Scientist: Which surface does the binder cover? The target is a response regulator receiver domain-containing protein from Zeaxanthinibacter.

Target sequence: MVRQPLFIGLTDDDPDDREIFEDALAQIRPQSELITFKHGGELLDYLEEPPEVLPDILFLDLNMPAISGKQCLEDIRSRQEFDKMIIAIYSTSTAQDHISETFKLGANLYINKPNSFHQLIEILKKILVTDWQQHAEQVNRQNFVFKV

Starting binder, a 93-residue minibinder: MSKKIELTLEDLGKTIEVEYSPYEEEGEILPTVSLIIKIERFMIIFVIDIDSDSDDLEDNIDKVLEAVRAKLNEIEELKDVDIEEIKEKLLAQ

Structure prediction before any mutation:
């Protein structure tokens, strides 16, 4: 049986951002599953109790208190069991140092957070049109082919 | 309708997609430009609001180009991208 639901993770400390993301996802991919994390510690605790199924793609905010998104990215990419999980940095920052550093640490996408629901829908359509479950099985840690 | 262009840069594995999306919902005009940059196996995505009371590209082209230039200038590898080529391709659609 083909695994149909796309499994998406979102780590973001802003409850409004989490709600808007959930609403947008329900509109464009209502069959998908979403798990949210309020901060980096919650995300890392979840991954330490290894889930039976990893998210196909994890959206990861950089600017979180205590454990930053960069620290989460670095920790996740230090463990080979997570190599197939697509990590999309999801940040208000556009600083070159953040973009370059997260690429070097093994992020697959860098997404500037949208300012509106309409913009979020457009971003998610561009990213999630592809069957990420099939795509993730073909991607290794440092190579990613994405068609929008 | 949106207008989308793509540039393939002479440097290996680099493409830039620019899409202008006029948009109106419930009387509010909210045009955006999306800028997608693919460098090898890495993709960078910006979606930028255009502050305007018109959703016509020709009315907004200078604001669109300013927004795109600002983001490209933040990335050292992309500072030399020909903004006039982007303008010409967008307006030709």
């Amino acid at each position: 049986m083909v695994r149909q639901p796309l499994f998406i993770g979102l780590t973001d400390d802003d409850p409004d951002d989490r709600e808007i993301f959930e609403d947008a996802l329900a509109q464009i991919r209502p069959q998908s599953e979403l798990i949210t994390f309020k901060h980096g510690g919650e995300l890392l605790d979840y991954l330490e109790e290894p889930p039976e199924v990893l998210p196909d793609i994890l959206f990861l905010d950089l600017n979180m208190p205590a454990i930053s998104g960069k620290q989460c990215l670095e920790d996740i990419r230090s463990r080979q069991e997570f190599d197939k999980m697509i990590i999309a940095i999801y940040s208000t920052s556009t600083a070159q140092d953040h973009i370059s550093e997260t690429f070097k640490l093994g992020a697959n996408l860098y997404i500037n957070k949208p300012n509106s629901f309409h913009q979020l829908i457009e971003i998610l359509k561009k990213i999630l049109v592809t069957d990420w479950q099939q795509h993730a099985e073909q991607v290794n840690r440092q190579n990613f082919v994405f068609k929008v | 309708m949106s207008k989308k262009i793509e540039l393939t840069l002479e440097d290996l594995g680099k493409t830039i997609e620019v899409e202008y999306s006029p948009y109106e919902e419930e009387g509010e005009i909210l045009p955006t430009v999306s800028l997608i940059i693919k460098i090898e196996r890495f993709m960078i995505i910006f979606v930028i609001d255009i502050d305007s009371d018109s959703d016509d590209l020709e009315d907004n082209i200078d604001k669109v180009l300013e927004a795109v230039r600002a983001k490209l200038n933040e990335i050292e590898e992309l500072k030399d991208v020909d903004i006039e080529e982007i303008k010409e391709k967008l307006l030709a659609q």

Colleague: It covers an exposed strand of the target, Leu109 to Asn112, and the helices on either side, one bearing Ile99 and Phe103, the other running from His118 to Ile127. The binder's fourth strand pairs with that strand through backbone hydrogen bonds. All structures and outcomes here are computed predictions, with nothing measured.

Scientist: Each step mutates the template, meaning the best design so far. What does Tyr23Met/Ile45Phe do?

Colleague: It is predicted to bind about as well, so the template stays. Met23, in a binder loop, rests against target His118 as tyrosine does. On the pairing strand, Phe45 keeps the backbone bonds and adds target Leu109 and Ile123 to its contacts, without evident benefit.

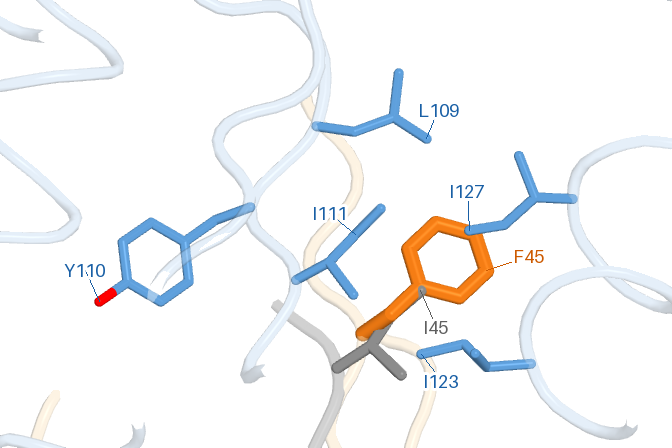
Ile45Phe beside target Leu109, Ile111, Ile123 and Ile127, with the old side chain gray, the new one orange and target residues blue. The close-ups each come from a single predicted structure, whose polar contacts are dashed; the description keeps to bonds found in a majority of the models.

Scientist: And Glu19Asp/Asp49Tyr?

Colleague: That variant is less likely to bind, by the model, and has no reliable placement. In the template, Glu19 forms a salt bridge with target Lys126, and Asp49 hydrogen-bonds to target Gln119. A shorter acid or a bulky ring could disrupt these links, but either mutation might be responsible.

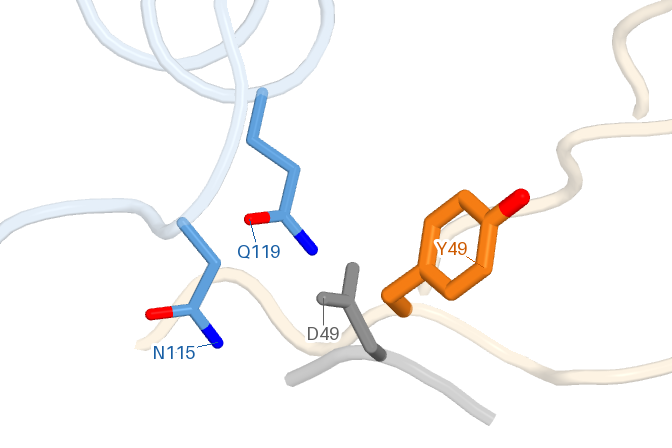
Asp49Tyr with target Asn115 and Gln119.

Scientist: What about Thr8Ile/Phe46Tyr?

Colleague: Expected affinity is essentially unchanged. Position 8, on the binder's first strand, has no consistent target contact either way. Tyr46 stays against target Asn112 but loses phenylalanine's contact with Thr94, so the extra hydroxyl seems tolerated without helping.

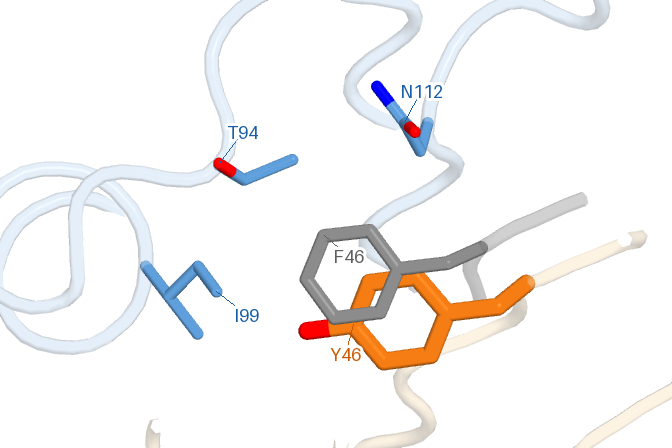
Phe46Tyr with target Thr94, Ile99 and Asn112.

Scientist: How does Ile45Leu/Glu74Asn fare?

Colleague: It is predicted to bind better and becomes the template. Leu45 keeps the backbone bonds to target Tyr110 and Asn112, while its side chain trades Ile111 for Ile123 and still meets Ile127. Asn74, on the binder's helix, gives up glutamate's hydrogen bond to target Thr94, and binder Met43 gains target His135. Leucine may fit the hydrophobic helix face better, though the credit can't be divided.

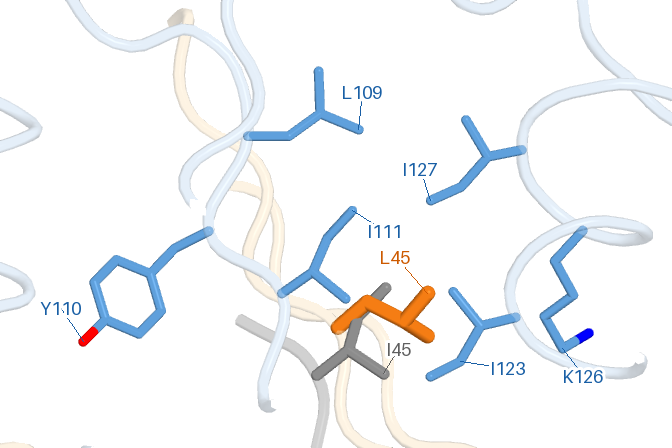
Ile45Leu among target Ile111, Ile123 and Ile127.

Scientist: From there, Tyr23Ser/Asn74Tyr?

Colleague: The pair is expected to reduce affinity. Tyr74 gains contact with target Gln96, Asp97 and Ile99, but little Ser23 no longer covers His118. Binder Glu17 and Ser34 also lose their polar links to target Lys126. These losses may outweigh what the new ring offers.

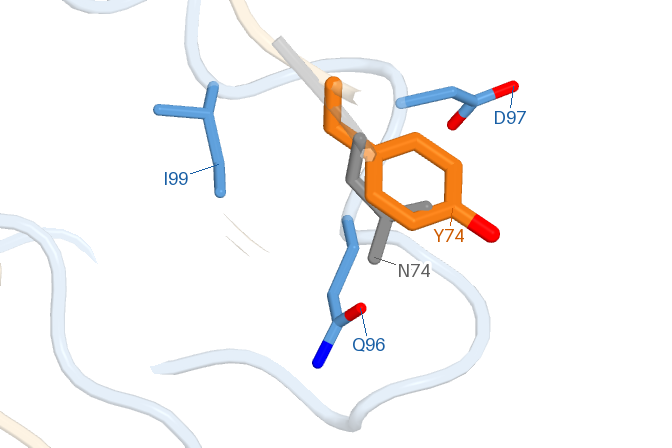
Asn74Tyr near target Gln96, Asp97 and Ile99, with the old binder laid onto the new pose.

Scientist: What happens with Lys38Arg/Leu45Val?

Colleague: The model finds it about equally likely to bind. Lys38, on the binder's third strand, only grazes the target, and arginine finds no lasting partner. The shorter Val45 touches target Ile111 instead of Ile123 and Ile127 but retains the backbone bonds, suggesting some latitude in side-chain size.

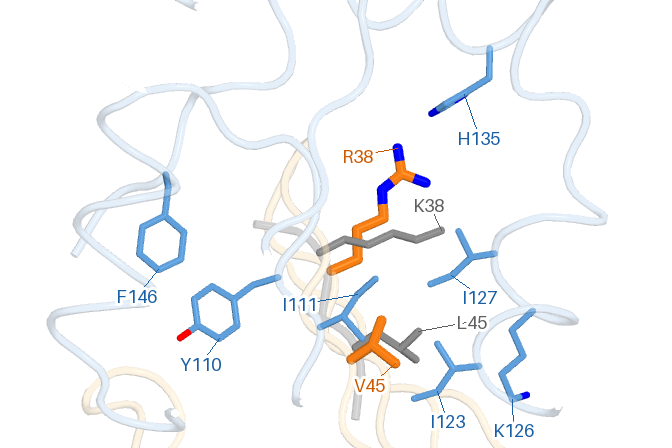
Leu45Val and Lys38Arg with target Ile111, Ile123, Ile127 and His135.

Scientist: And Glu6Asp/Val47Ile?

Colleague: Again, predicted binding holds level. Neither acid at binder position 6 engages the target consistently. Ile47, on the pairing strand, meets target Gln119 and Ile123 just as valine does, so its extra carbon finds no new partner.

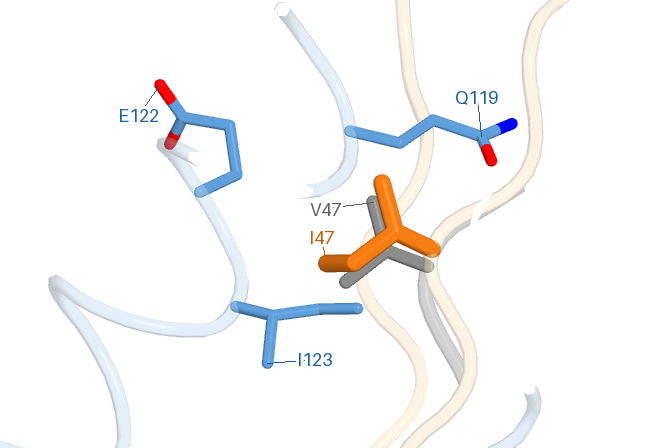
Val47Ile beside target Gln119, Glu122 and Ile123.

Scientist: What comes of Leu45Tyr/Phe46Pro?

Colleague: It is predicted to bind far worse, and no dependable complex emerges. Both mutations fall in the pairing strand. Proline lacks an amide hydrogen and constrains the backbone, so it probably distorts the strand, besides removing the ring against target Thr94 and Asn112. Tyr45 may also bury a hydroxyl among the target's isoleucines.

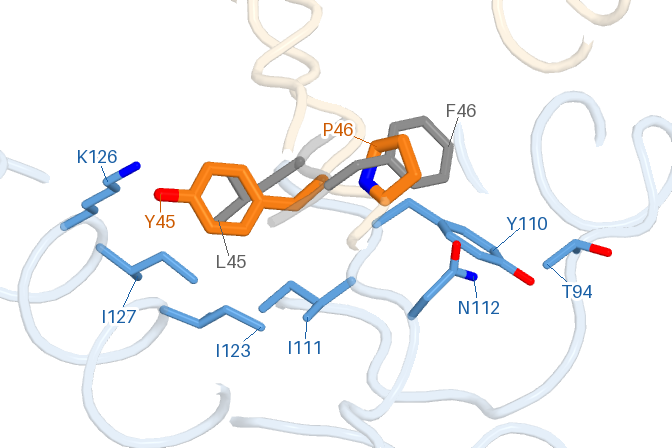
Leu45Tyr and Phe46Pro with target Thr94, Tyr110, Asn112, Ile123 and Ile127.

Scientist: How about Ser34Gln/Met43Ile?

Colleague: By the model, binding is less likely. Gln34, on the binder's third strand, touches target Lys126 without serine's hydrogen bond. Ile43 picks up target Phe144 and Phe146 but loses the backbone bond to Asn108, and the whole binder shifts. New hydrophobic contacts apparently don't compensate for the lost hydrogen bonds.

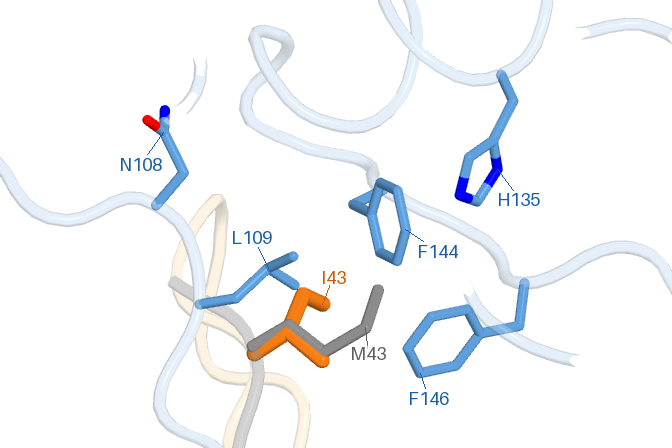
Met43Ile with target Asn108, Leu109, Phe144 and Phe146.

Scientist: What does Thr8Glu/Ile39Gln give?

Colleague: It is expected to enhance affinity, and the template now includes both mutations. Neither position, on the binder's first and third strands, touches the target consistently before or after, so contacts don't explain the gain. More polar side chains might suit the binder's own surface, but that is conjecture.

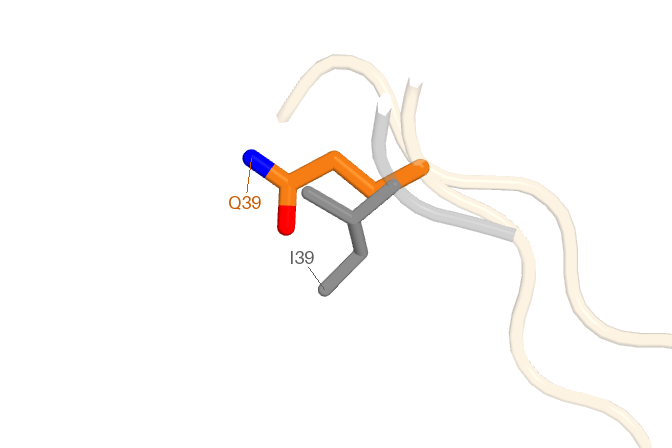
Ile39Gln, with no target residue close enough to be drawn.

Scientist: Then Leu30His/Ile44His?

Colleague: Predicted binding is worse. His30, in a binder loop, preserves leucine's contacts with target His118. His44 still meets target Ile99 and Tyr110 and adds a hydrogen bond to Asn112, but binder Leu45 loses its backbone bond to that same residue, and binder Phe42 loses Asn108 and Leu109. A polar ring in this hydrophobic spot may unsettle the pairing.

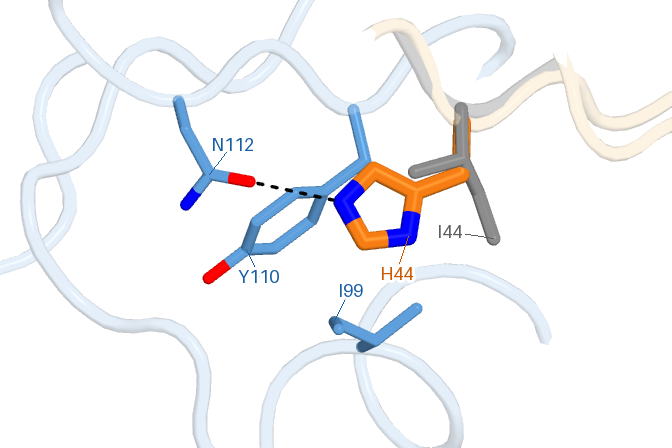
Ile44His with target Ile99, Tyr110 and Asn112.

Scientist: And Arg41Leu/Lys71Asp?

Colleague: That design is far less likely to bind, by the model, which cannot place it with confidence. In the template, loop residue Arg41 lies against target Gln142 and Asn143, while helix residue Lys71 brushes Thr94 and Asn112. Such modest contacts hardly explain the drop. Removing positive charge from an already acidic binder might contribute.

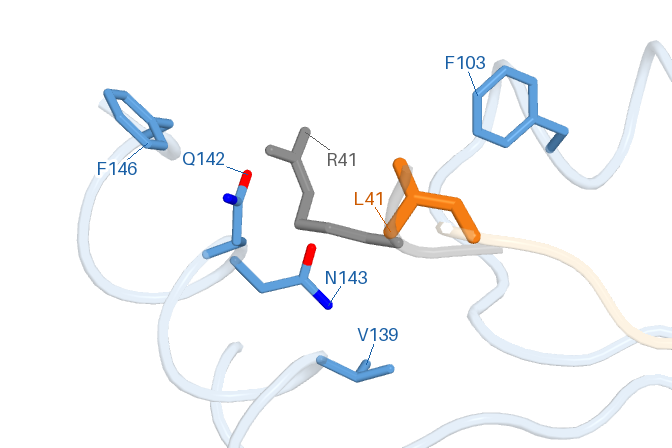
Arg41Leu near target Phe103, Gln142 and Asn143, with the variant laid onto the earlier design's pose.

Scientist: What about Ser21Lys/Ile36Glu?

Colleague: It is predicted to bind much as the template does. Lys21, on the binder's second strand, forms a new salt bridge with target Glu122, and Glu36 replaces isoleucine's nonpolar contact with target Lys126 by another. Exposed charge pairs often gain little, since water already solvates them well.

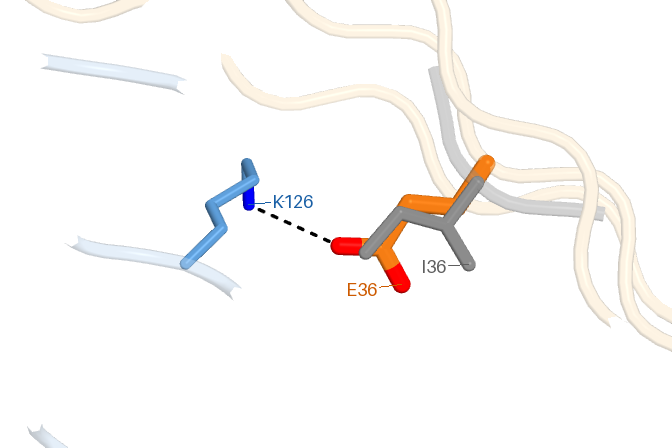
Ile36Glu beside target Lys126.

Scientist: How does Lys38Ile/Ile75Phe turn out?

Colleague: This variant is more likely to bind, by the model, and takes over as the template. In a binder loop, Ile75 only skims target Gln96, whereas Phe75 settles against Gln96 and Ile99. Position 38 has no regular target contact either way. The ring covering more of that helix is the plausible cause, though it isn't tested alone.

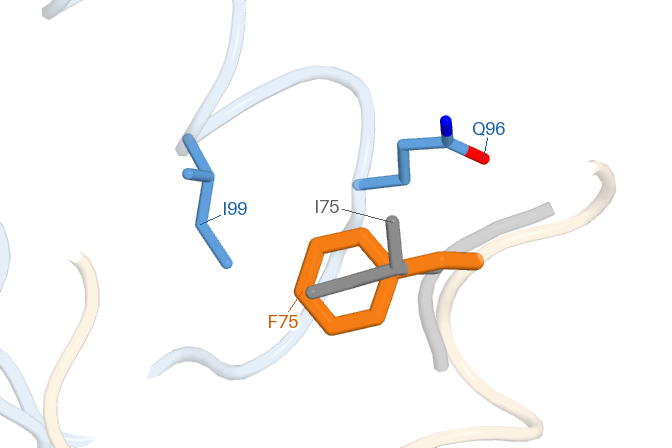
Ile75Phe with target Gln96 and Ile99.

Scientist: And Ile48Thr/Glu76Asp?

Colleague: They leave expected affinity about where it is. Binder position 48 just brushes target Gln119 with either side chain. Position 76 bonds to target Gln96 through its backbone, which shortening the acid leaves intact.

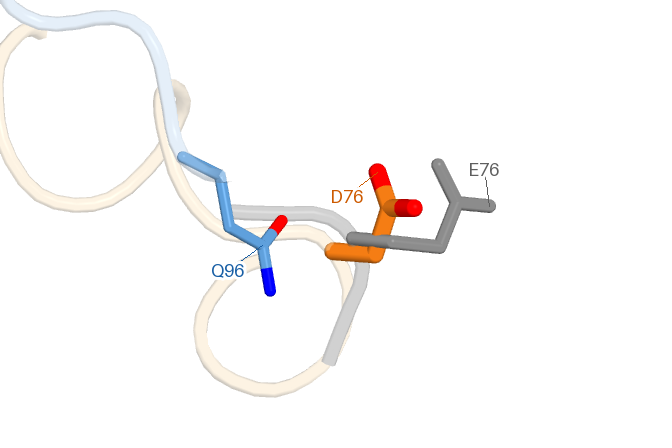
Glu76Asp beside target Gln96.

Scientist: What is the effect of Lys4Tyr/Arg41Val?

Colleague: It is expected to reduce affinity. Tyr4 removes a positive charge near target Lys126, which should ease repulsion, yet binder Glu17 loses its salt bridge to that lysine. Val41 gives up arginine's contact with target Gln142 and only glances off nearby residues. Either loss could matter.

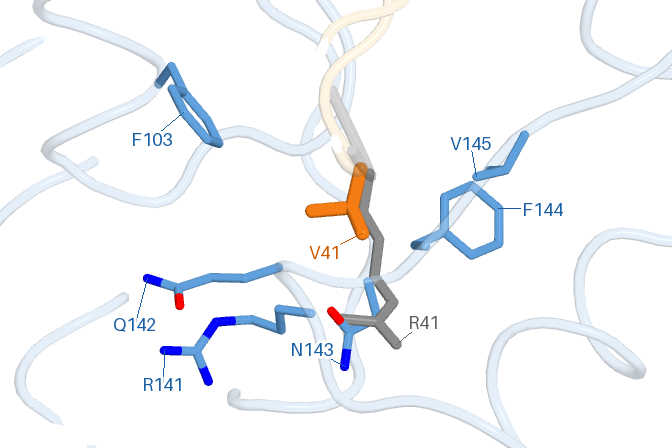
Arg41Val near target Phe103, Gln142, Asn143 and Phe144.

Scientist: And Tyr23His/Phe42Tyr?

Colleague: The design is predicted to bind worse. His23 still meets target His118. Phe42, on the pairing strand, nestles among target Ile99, Phe103 and Ala107 through Tyr110, but Tyr42 retains only Phe103 and Asn108. Its hydroxyl probably fits poorly in this largely hydrophobic pocket, though His23 may share the blame.

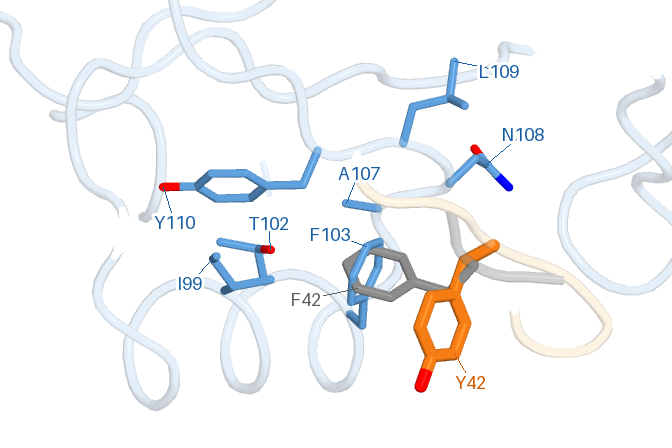
Phe42Tyr among target Ile99, Phe103, Asn108, Leu109 and Tyr110.

Scientist: What about Arg41Asn/Met43Ile?

Colleague: Predicted binding is about the same. Asn41 loses target Gln142 and lightly touches Asn108, so arginine isn't indispensable. Ile43 loses target Leu109 but this time keeps the backbone bonds to both Asn108 and Tyr110. The earlier setback with Met43Ile may therefore reflect Ser34Gln or the different template.

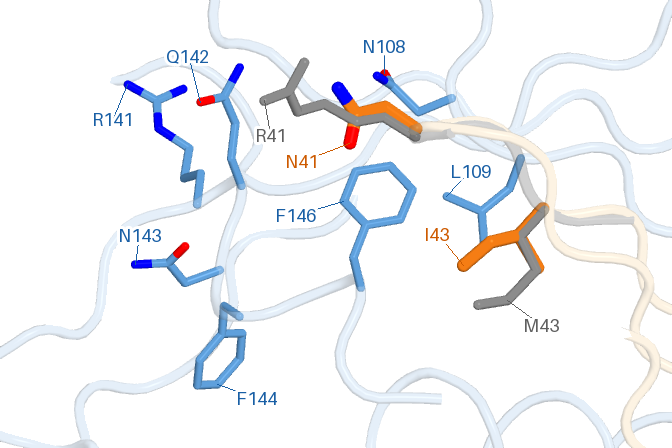
Met43Ile and Arg41Asn with target Asn108, Leu109, Gln142 and Phe144.

Scientist: Which design is best overall?

Colleague: The template carrying Thr8Glu/Lys38Ile/Ile39Gln/Ile45Leu/Glu74Asn/Ile75Phe. It is predicted to bind far better than the starting design, with a confidently modelled interface.

Final sequence: MSKKIELELEDLGKTIEVEYSPYEEEGEILPTVSLIIIQERFMILFVIDIDSDSDDLEDNIDKVLEAVRAKLNNFEELKDVDIEEIKEKLLAQ

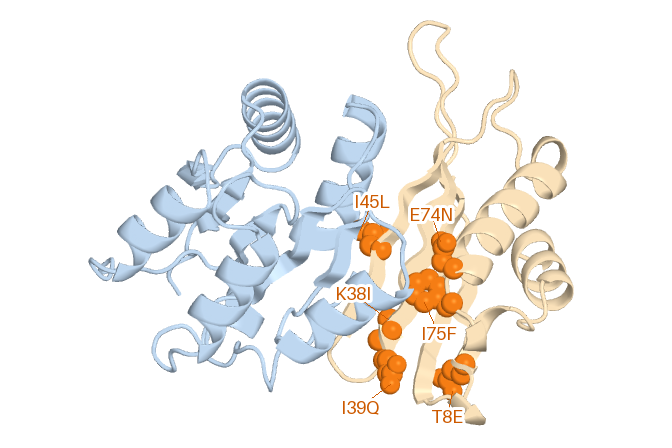
The whole final complex, with the target pale blue, the binder pale orange and side chains that differ from the start as orange spheres.

Scientist: So what does this target want from a binder?

Colleague: The predictions favor an intact pairing strand, with the backbone of binder positions 43 and 45 bonded to target Asn108, Tyr110 and Asn112. Along it they favor hydrophobic side chains: phenylalanine at 42 in the pocket by target Phe103, isoleucine at 44 against Ile99, leucine at 45 toward Ile123 and Ile127, an aromatic ring at 46, and valine or isoleucine at 47.

Around that core, the best design has Phe75 against target Gln96 and Ile99, Tyr23 and Leu30 at target His118, Glu17 and Glu19 paired with target Lys126, and Asp49 bonded to target Gln119. Added salt bridges bring no predicted gain.

The mutations come in pairs, so individual blame is uncertain, but the predictions argue against proline in the pairing strand, polar rings at 42 or 44, leucine or valine at 41, and changes that cost the polar links to target Lys126.